# Reading a Minibinder Interface, Mutation by Mutation

The target is a probable oxidoreductase from Parvibaculaceae, thought to take part in sulfite reduction.

Target sequence: MPLLKDGVAVSDDKWVRVDDDADLPEDCHALVSMTRWLKDRDTLLTRNKPIGVALESSDNPDEIMDDLDRFGLIAVDFPQFKDGRGFSYGRLIRHRGKFEGELRATGGVLVDQLHYLVRCGYDAVDGDARITEDAWADANSRFSVVYQPTGDGQKTALQKRQVNPADA

Starting binder, a minibinder of 80 residues: GGEEEEEEEEMSEEEIEEEAELFTELAMLYLRREGVDVSSAEAAEAVRKIVEEFAYQTGRPEKSLEKIMARANEKIEAQQ

Co-folded model of the target and the binder:
């Protein structure tokens, strides 16, 4: 699955997702569940390599807000469109928490959500192959050029062109 | 200071504004994908209900949720 970081495709993701029951490799950037982080925090902090945390949509980031400066990556799952918690989590982490590392949206991310993900502070997306560098660039530029319509005018046609999945 | 009240009042007015704007736009995106003209007065209640679903999912304190919804309602009415 393609990973984009700052709108650019990444072929060489350094982060390794480590299952809760697996030993952490000493020489990798380890991405662990929030459950494992909370359980093993003191041990994980002794590692010489960066650590990251993966949140499911049910994992409230409030419990890690004091640890944000310890993570090089925070990955947040987007299981389905009507689960909006990941958008709120990203804003909390990036804006309230001042997180400076990589904030990655994963799972069921749709192309027409890219604009909102970027606004929430996500700088990485690991999603469907249709989420391309061009789609990312379009999401950023559209807000500065195409503004919200007032009334039921022509913008409706443009809005329908944004239907996700855009390339299905 | 206090501990429990800080958690309940964590959202600043700026954060409430940003979340209300975000959820309103996401709700409109959802309805547009269903073919709804979100600029119509008839869509306003549908947008409001979806914003409420998004906001409620967050588990924020009721005071923050009320403020989010009030700001979202203003944004929805401005779309008319």
């Amino acid at each position: 699955m393609p990973l984009l970081k700052d709108g650019v495709a990444v072929s060489d993701d350094k982060w390794v997702r480590v299952d809760d029951d697996a030993d952490l490799p000493e020489d990798c950037h380890a991405l662990v569940s929030m459950t494992r982080w909370l359980k093993d925090r003191d041990t994980l902090l002794t590692r010489n390599k960066p650590i990251g945390v993966a949140l499911e949509s049910s994992d409230n980031p409030d419990e890690i807000m004091d640890d944000l400066d310890r993570f090089g990556l925070i990955a947040v799952d987007f299981p389905q469109f009507k689960d909006g918690r990941g958008f709120s989590y990203g804003r909390l982490i990036r804006h309230r928490g001042k997180f400076e590392g990589e904030l990655r949206a994963t799972g069921g991310v749709l192309v027409d959500q890219l604009h909102y993900l970027v606004r929430c502070g996500y700088d990485a997306v690991d999603g469907d192959a249709r989420i391309t560098e061009d789609a990312w660039a379009d999401a950023n530029s559209r807000f500065s050029v195409v503004y919200q319509p007032t009334g039921d005018g022509q913008k409706t046609a443009l809005q329908k062109r944004q239907v996700n999945p855009a390339d299905a | 200071g206090g501990e429990e009240e800080e958690e309940e009042e964590e959202m600043s007015e700026e954060e409430i504004e940003e979340e209300a704007e975000l959820f309103t736009e996401l709700a409109m995106l959802y309805l547009r994908r269903e073919g709804v003209d979100v600029s119509s007065a008839e869509a306003a209640e549908a947008v409001r209900k979806i914003v409420e679903e998004f906001a409620y999912q967050t588990g924020r304190p009721e005071k923050s949720l009320e403020k989010i919804m009030a700001r979202a309602n203003e944004k929805i009415e401005a779309q008319q």

Every structure described here is a computed model, and every verdict on binding comes from a predicted interface score, not from a measurement.

## Helix 3 and the long face of helix 1

The first design carried one mutation, Q79S, near the C-terminal end of the binder's helix 3. It ranked level with the starting design, which remained the incumbent. Neither the glutamine nor the serine had a lasting contact with the target. Swapping one uncharged polar side chain for a smaller one, away from the interface, probably gave the prediction little to respond to.

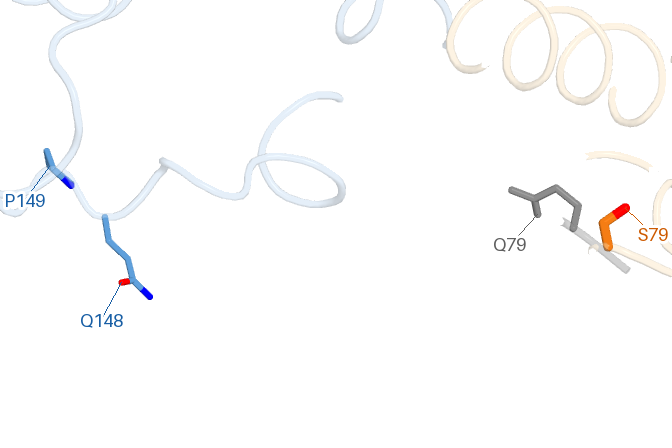
Close-up of Q79S, with the old side chain in gray, the new one in orange and the target's Q148 and P149 in blue. Dashes in these pictures mark polar contacts in a single prediction; the text counts only contacts that most of the models share.

The next design combined E21Y + L29N, both on helix 1, with T58D at the end of helix 2. Predicted binding was weaker than the incumbent's, so none of the three was kept. In the incumbent, E21 formed a salt bridge with the target's R119, L29 lay against F81 and D112, and T58 touched S88. Afterwards Y21 and N29 made only glancing contacts, and D58 made none. The binder also settled differently: Y30 gained hydrogen bonds to Q113 and to the backbone of F81, while F54 lost G84. Replacing greasy L29 with polar asparagine may have contributed, but the three mutations cannot be separated.

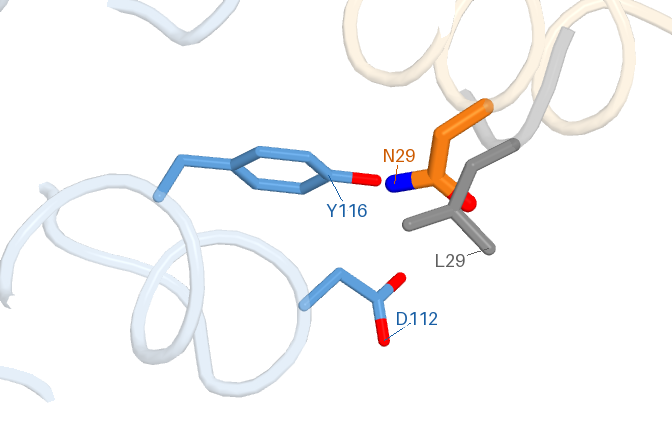
Close-up of L29N, with the old binder laid onto the new pose and the target's D112 and Y116 drawn.

Three helix 1 mutations came next: E18M + L22G + L29E. This design also scored below the incumbent, which was unchanged. E18 had paired with the target's R91, L22 had filled a space beside F87, Y116 and C120, and L29 had again sat near F81 and D112. The model gave no reliable placement for the variant, so its new contacts cannot be read. One plausible problem is charge, since L29E would bring a second acid toward the target's D112. The blame may equally lie with either of the other two changes.

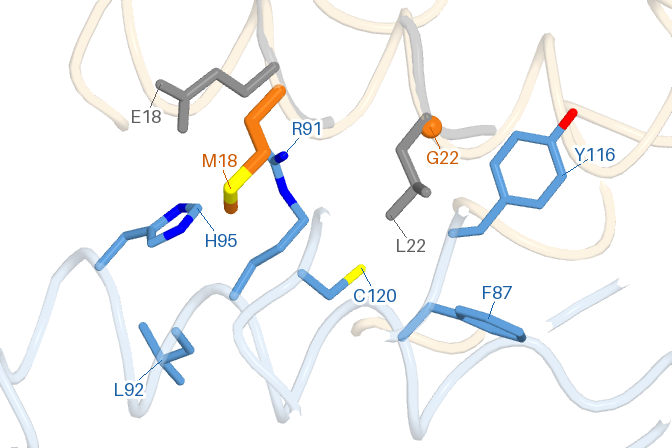
Close-up of L22G and E18M, with the variant laid onto the earlier design's pose and the target's F87, R91, L92, H95, Y116 and C120 drawn.

## Position 54 and the helices around it

F54Y changed a single aromatic residue on helix 2. The design ranked higher than the incumbent and replaced it, so Y54 was carried forward. Phenylalanine had rested on the target's K82 and G84. Tyrosine kept G84, gave up K82, and gained a hydrogen bond from its backbone to S88. Elsewhere, L22 reached R119 and the backbone of G59 bonded to R96. The added hydroxyl had no target bond of its own in the model, so the benefit may come from the slightly altered pose rather than from that group directly.

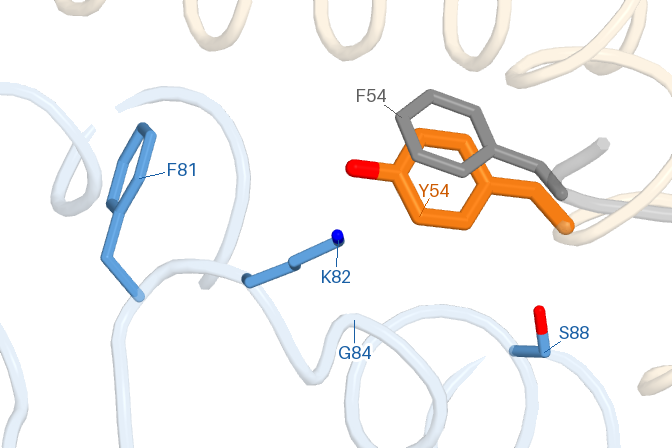
Close-up of F54Y, with the target's F81, K82, G84 and S88 drawn.

K75I, on helix 3, was then made on the Y54 design. It was predicted to destabilize the complex severely, and the incumbent stood. Neither lysine nor isoleucine touched the target, yet the modelled pose moved. Y54 lost both G84 and its backbone bond to S88, and L22 lost R119, while Y30 gained hydrogen bonds to Q113 and to the backbone of F81. The contacts record what went missing, but they do not explain why a residue so far from the target should matter this much.

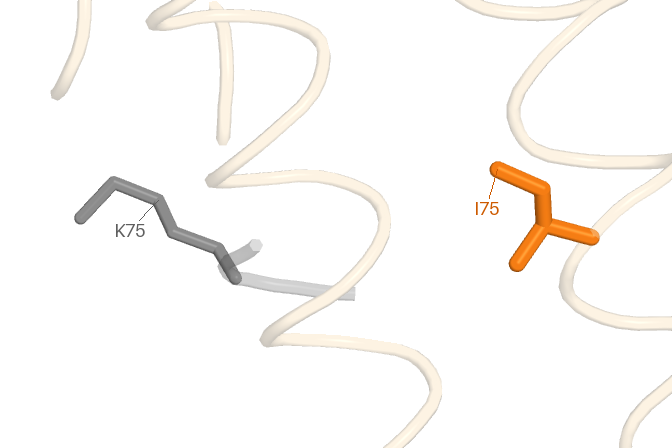
Close-up of K75I, with the old binder laid onto the new pose and no target residue near enough to be drawn.

The next design paired two helix 1 mutations, E14R + E25D. It scored far below the incumbent, and neither was kept. Position 14 had no steady partner before or after. D25 preserved what E25 had done, lying against the target's Y116 and forming a salt bridge with R119. The losses came elsewhere: L22 let go of R91 and R119, and Y54 let go of G84. New contacts from Y30 to F81 and Q113, and from R33 to L110, did not offset the prediction. The contacts at the two mutated positions leave the size of the drop unexplained.

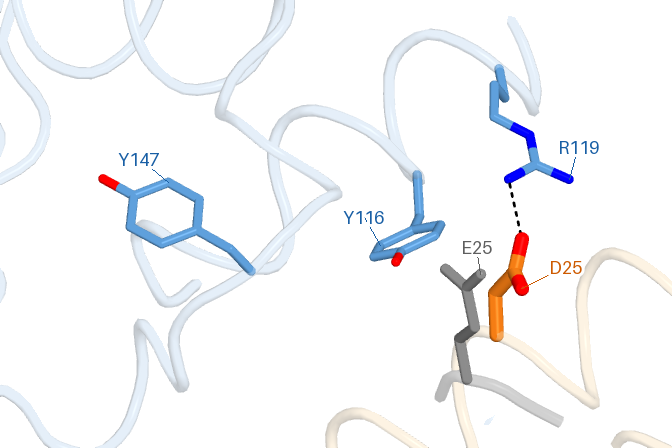
Close-up of E25D, with the target's Y116, R119 and Y147 drawn.

## The end of helix 2, its loop, and the acids of helix 1

S12T + T58V + G59P touched the N-terminal loop, the end of helix 2 and the loop just after it. Predicted binding was weaker, and the incumbent held its place. S12 had no target contact to lose. T58 had touched the target's S88, and the backbone of G59 had bonded to R96; V58 and P59 did neither. Y54 also lost G84 and S88, although E34 gained a salt bridge with K82. Proline is much more rigid than glycine, which may have disturbed this turn, but the design does not isolate it.

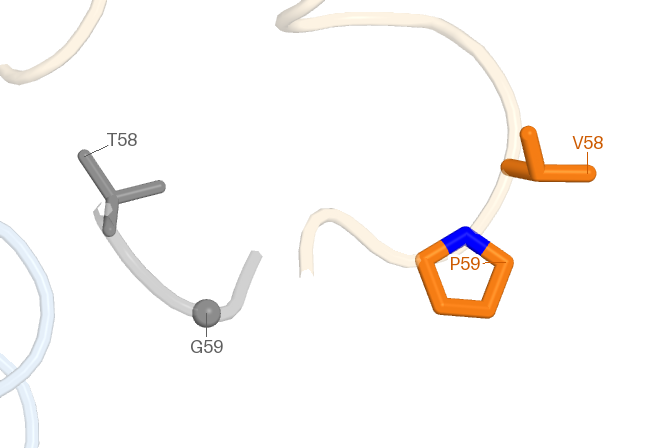
Close-up of T58V and G59P, with the old binder laid onto the new pose and no target residue near enough to be drawn.

Helix 1 then took three mutations together: E14S + E19K + Y30E. The combination was expected to hurt binding badly, and nothing was carried forward. E19 had lain along the target's R91 and formed a salt bridge with it, while Y30 had covered F81 and K82. No dependable pose emerged for the variant. K19 would set a positive charge near the positive R91, a likely source of repulsion, though the share owed to each mutation is unknown.

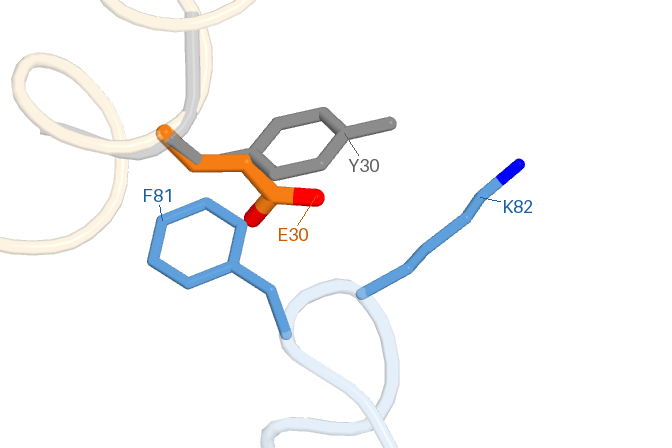
Close-up of Y30E, with the variant laid onto the earlier design's pose and the target's F81 and K82 drawn.

T58I tested position 58 by itself. It ranked lower than the incumbent, and T58 stayed. Isoleucine actually touched more locally, reaching the target's R85 as well as S88. The wider interface paid for it: L22 lost R119, and the backbone bonds from Y54 to S88 and from G59 to R96 both vanished. The bulkier side chain may have fitted only by pushing the binder out of its earlier position.

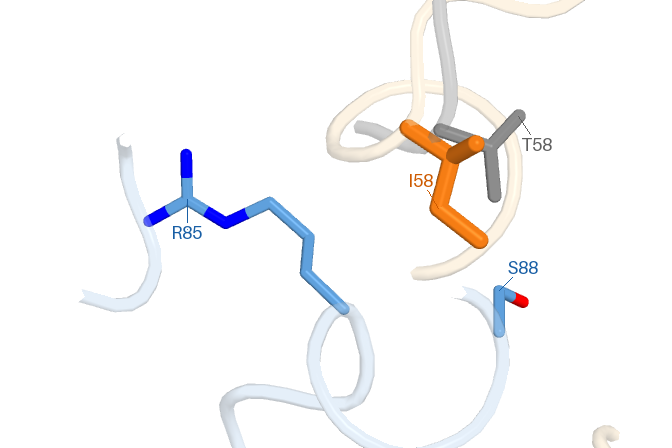
Close-up of T58I, with the old binder laid onto the new pose and the target's R85 and S88 drawn.

The following design joined E7G in the N-terminal loop, E19D on helix 1 and Q57R on helix 2. It scored above the incumbent, and all three mutations were carried forward. Position 7 made no target contact in either version. D19 kept the salt bridge to the target's R91 with a shorter side chain. Position 57 changed partners, from R85 for glutamine to Y89 for arginine. A long, charged arginine can sit well against an aromatic ring, which may have helped, but the gain belongs to the set of three.

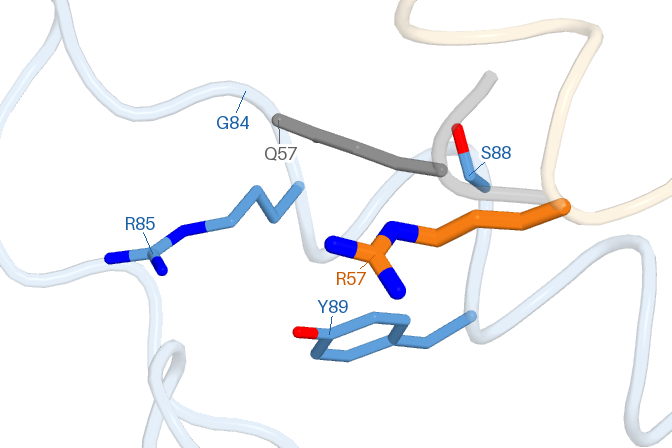
Close-up of Q57R, with the target's G84, R85, S88 and Y89 drawn.

T58V + G59P now appeared on this newer background, without S12T. The pair was predicted to destabilize the complex by a wide margin, and the incumbent survived. T58 had been touching the target's S88 and R91, and V58 lost both. G59 had no direct contact left to lose this time. Y54 again came away from G84 and S88, and L22 from R91, while E34 gained K82. Proline's rigidity remains a reasonable suspect, since it fits both designs that contained G59P.

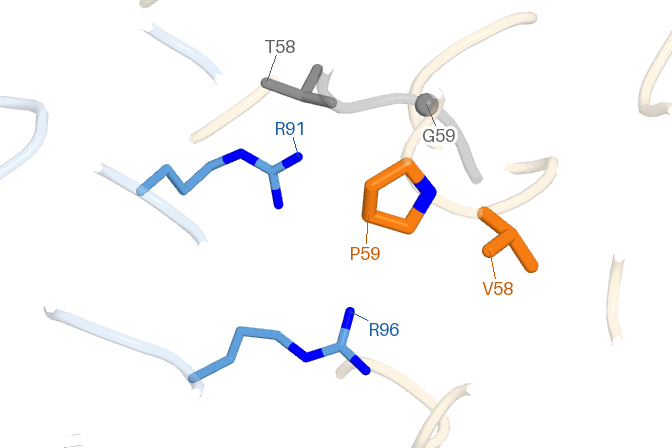
Close-up of T58V and G59P, with the old binder laid onto the new pose and the target's R91 and R96 drawn.

## The N-terminal loop and the R91 to R96 stretch

E8F in the N-terminal loop was combined with T58V, this time with G59 intact. Predicted binding was stronger, and the design became the incumbent with both mutations kept. E8 had touched nothing; F8 lay against the target's L92 and R96. V58 reached R91, L92 and R96, and its backbone bonded to R96, as did the backbone of E9. Two nonpolar side chains beside L92 are a sensible match. Because V58 was never tried alone, its success here may depend on F8, on the unchanged G59, or on both.

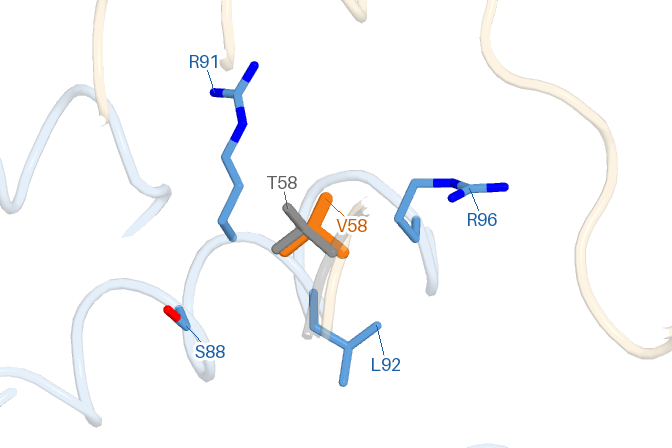
Close-up of T58V, with the target's S88, R91, L92 and R96 drawn.

D19E reversed one earlier mutation by itself. It ranked far below the incumbent, so D19 stayed. Glutamate kept the salt bridge to the target's R91 and added a hydrogen bond to S88. However, F8 and M11 both lost R96, and L22 lost R119, while E15 and E21 picked up salt bridges with R96 and R119. The charge was the same in both versions, so the extra length of glutamate is the likely cause of the disturbance.

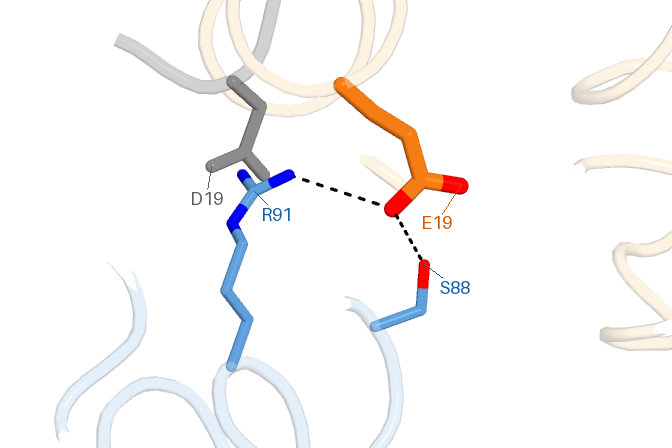
Close-up of D19E, with the target's S88 and R91 drawn.

The next design carried E6A in the N-terminal loop, with A46K and Y54M on helix 2. It was expected to hurt binding greatly, and all three were dropped. Positions 6 and 46 had no steady target contacts in either version. Y54 had touched G84 and held S88 through its backbone; M54 only grazed K82. F8, E9 and M11 also lost R96, and R57 came near the target's R85, which has the same charge. The loss of an aromatic ring at 54 may have mattered, but this trio cannot prove it.

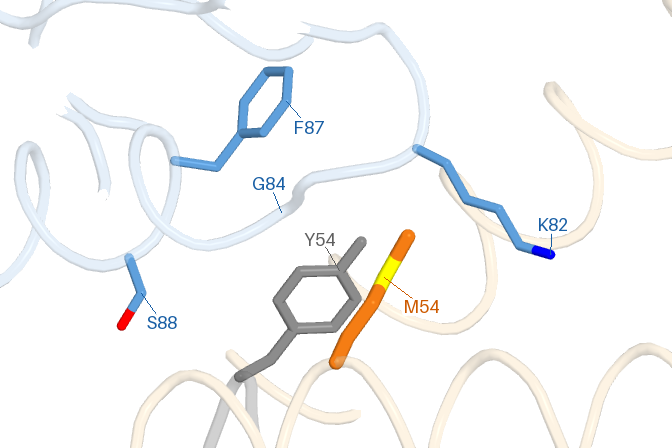
Close-up of Y54M, with the target's K82, G84, F87 and S88 drawn.

## Charge and grease along helix 1

F8L + E25R + R33Q changed the loop and two charged positions of helix 1. Its score fell well below the incumbent's, and none was kept. F8 had rested on the target's L92 and R96. E25 had touched Y116 and paired with R119, and R33 had touched F81 and paired with D112. The model found no trustworthy pose for the variant. R25 would meet R119 with a matching charge and Q33 could not replace the salt bridge to D112, so lost charge pairing is a likely factor, with F8L's part unknown.

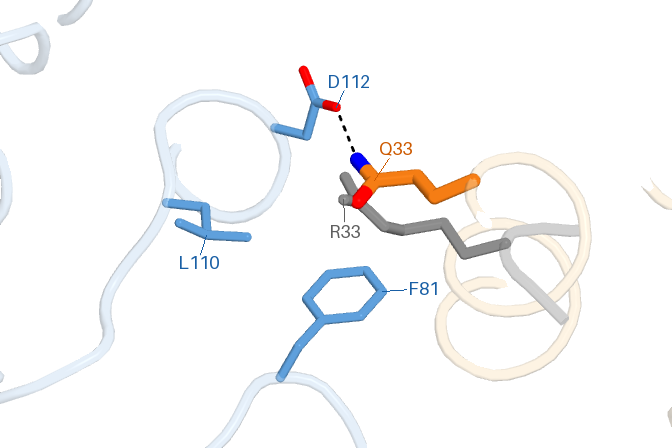
Close-up of R33Q, with the target's F81, L110 and D112 drawn.

L22D changed only the central leucine of helix 1. It was predicted to destabilize the complex strongly, and the incumbent remained. L22 had been in contact with the target's R91, Y116, R119 and C120. Again the variant had no pose worth interpreting. Two arginines nearby might seem to invite an acid, yet the prediction favored leucine, perhaps because a charged side chain is a poor replacement in a contact that also includes Y116 and C120.

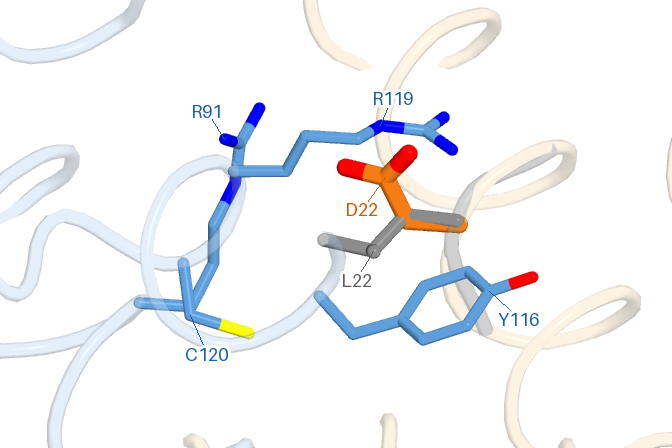
Close-up of L22D, with the variant laid onto the earlier design's pose and the target's R91, Y116, R119 and C120 drawn.

F23K altered the neighboring residue. The design ranked much lower than the incumbent, and F23 was retained. Phenylalanine had covered the target's R91, whereas lysine only brushed S88. E18 lost its salt bridge with R91, and F8 and M11 lost R96, despite a new salt bridge from E21 to R119. Lysine carries the same charge as R91, so repulsion could account for part of the change.

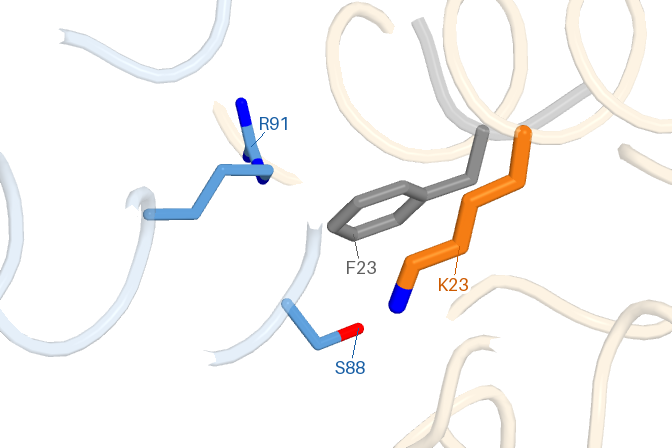
Close-up of F23K, with the target's S88 and R91 drawn.

The last design combined E10G in the N-terminal loop with Y54M on helix 2. Predicted binding was far weaker, and the incumbent stood. E10 had no steady partner, and G10 gained a backbone bond to the target's R96. M54 lay on K82 but lost G84 and the backbone bond to S88. E9 and M11 lost R96, and L22 lost R91. Methionine lacks tyrosine's aromatic ring, a possible reason for the drop, though E10G may share the blame.

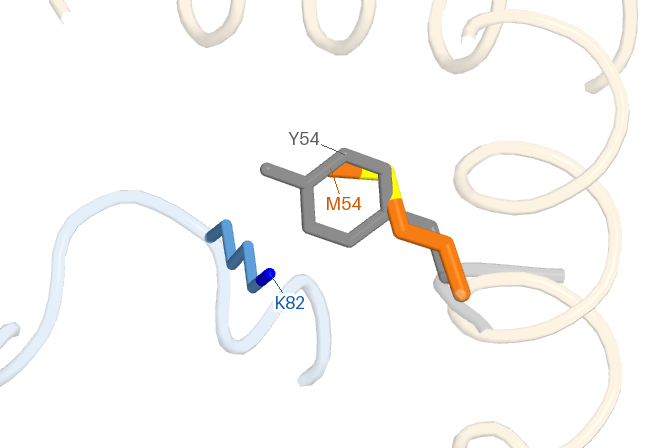
Close-up of Y54M, with the old binder laid onto the new pose and the target's K82 drawn.

## The assembled interface

The overall best was the design that introduced E8F + T58V. Relative to the start it carries E7G, E8F, E19D, F54Y, Q57R and T58V, and it is predicted to bind far more strongly.

Best design: GGEEEEGFEEMSEEEIEEDAELFTELAMLYLRREGVDVSSAEAAEAVRKIVEEYAYRVGRPEKSLEKIMARANEKIEAQQ

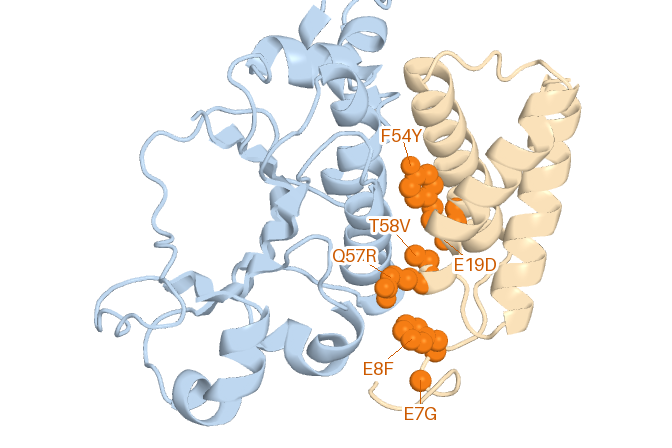
The whole final complex, with the target in pale blue, the binder in pale orange and the side chains that differ from the start shown as orange spheres.

## What this target wants from a binder

The predictions favor a nonpolar strip on helix 1. L22 is the clearest case: aspartate alone was strongly disfavored there, and glycine fared poorly in company. F23 should stay aromatic rather than become lysine. L29 also looks best left greasy, although its polar replacements were tested only in groups. L26 touches F87 and Y116 but was never mutated.

Around that strip, charge should complement the target. R91 and R119 favor acids, supplied by E18, D19 and E25, while D112 favors the positive R33. Length matters too: at 19, aspartate was preferred to glutamate in the later background. Positive charge at 19 or 25 appeared only in poorly ranked combinations, which agrees with the chemistry without proving it.

On helix 2, tyrosine at 54 is the best supported choice. It improved on phenylalanine directly, and both designs with methionine did badly. Arginine at 57 can use Y89 and N60. Valine at 58 looks useful alongside F8 and G59, whereas isoleucine was disfavored in an earlier background. F8 itself gives the loop a nonpolar hold on L92 and R96.

Finally, the predictions advise against proline at 59, with the caution that it always came with T58V. They also favor keeping K75, even though no contact explains why. A residue away from the interface is not automatically free to change.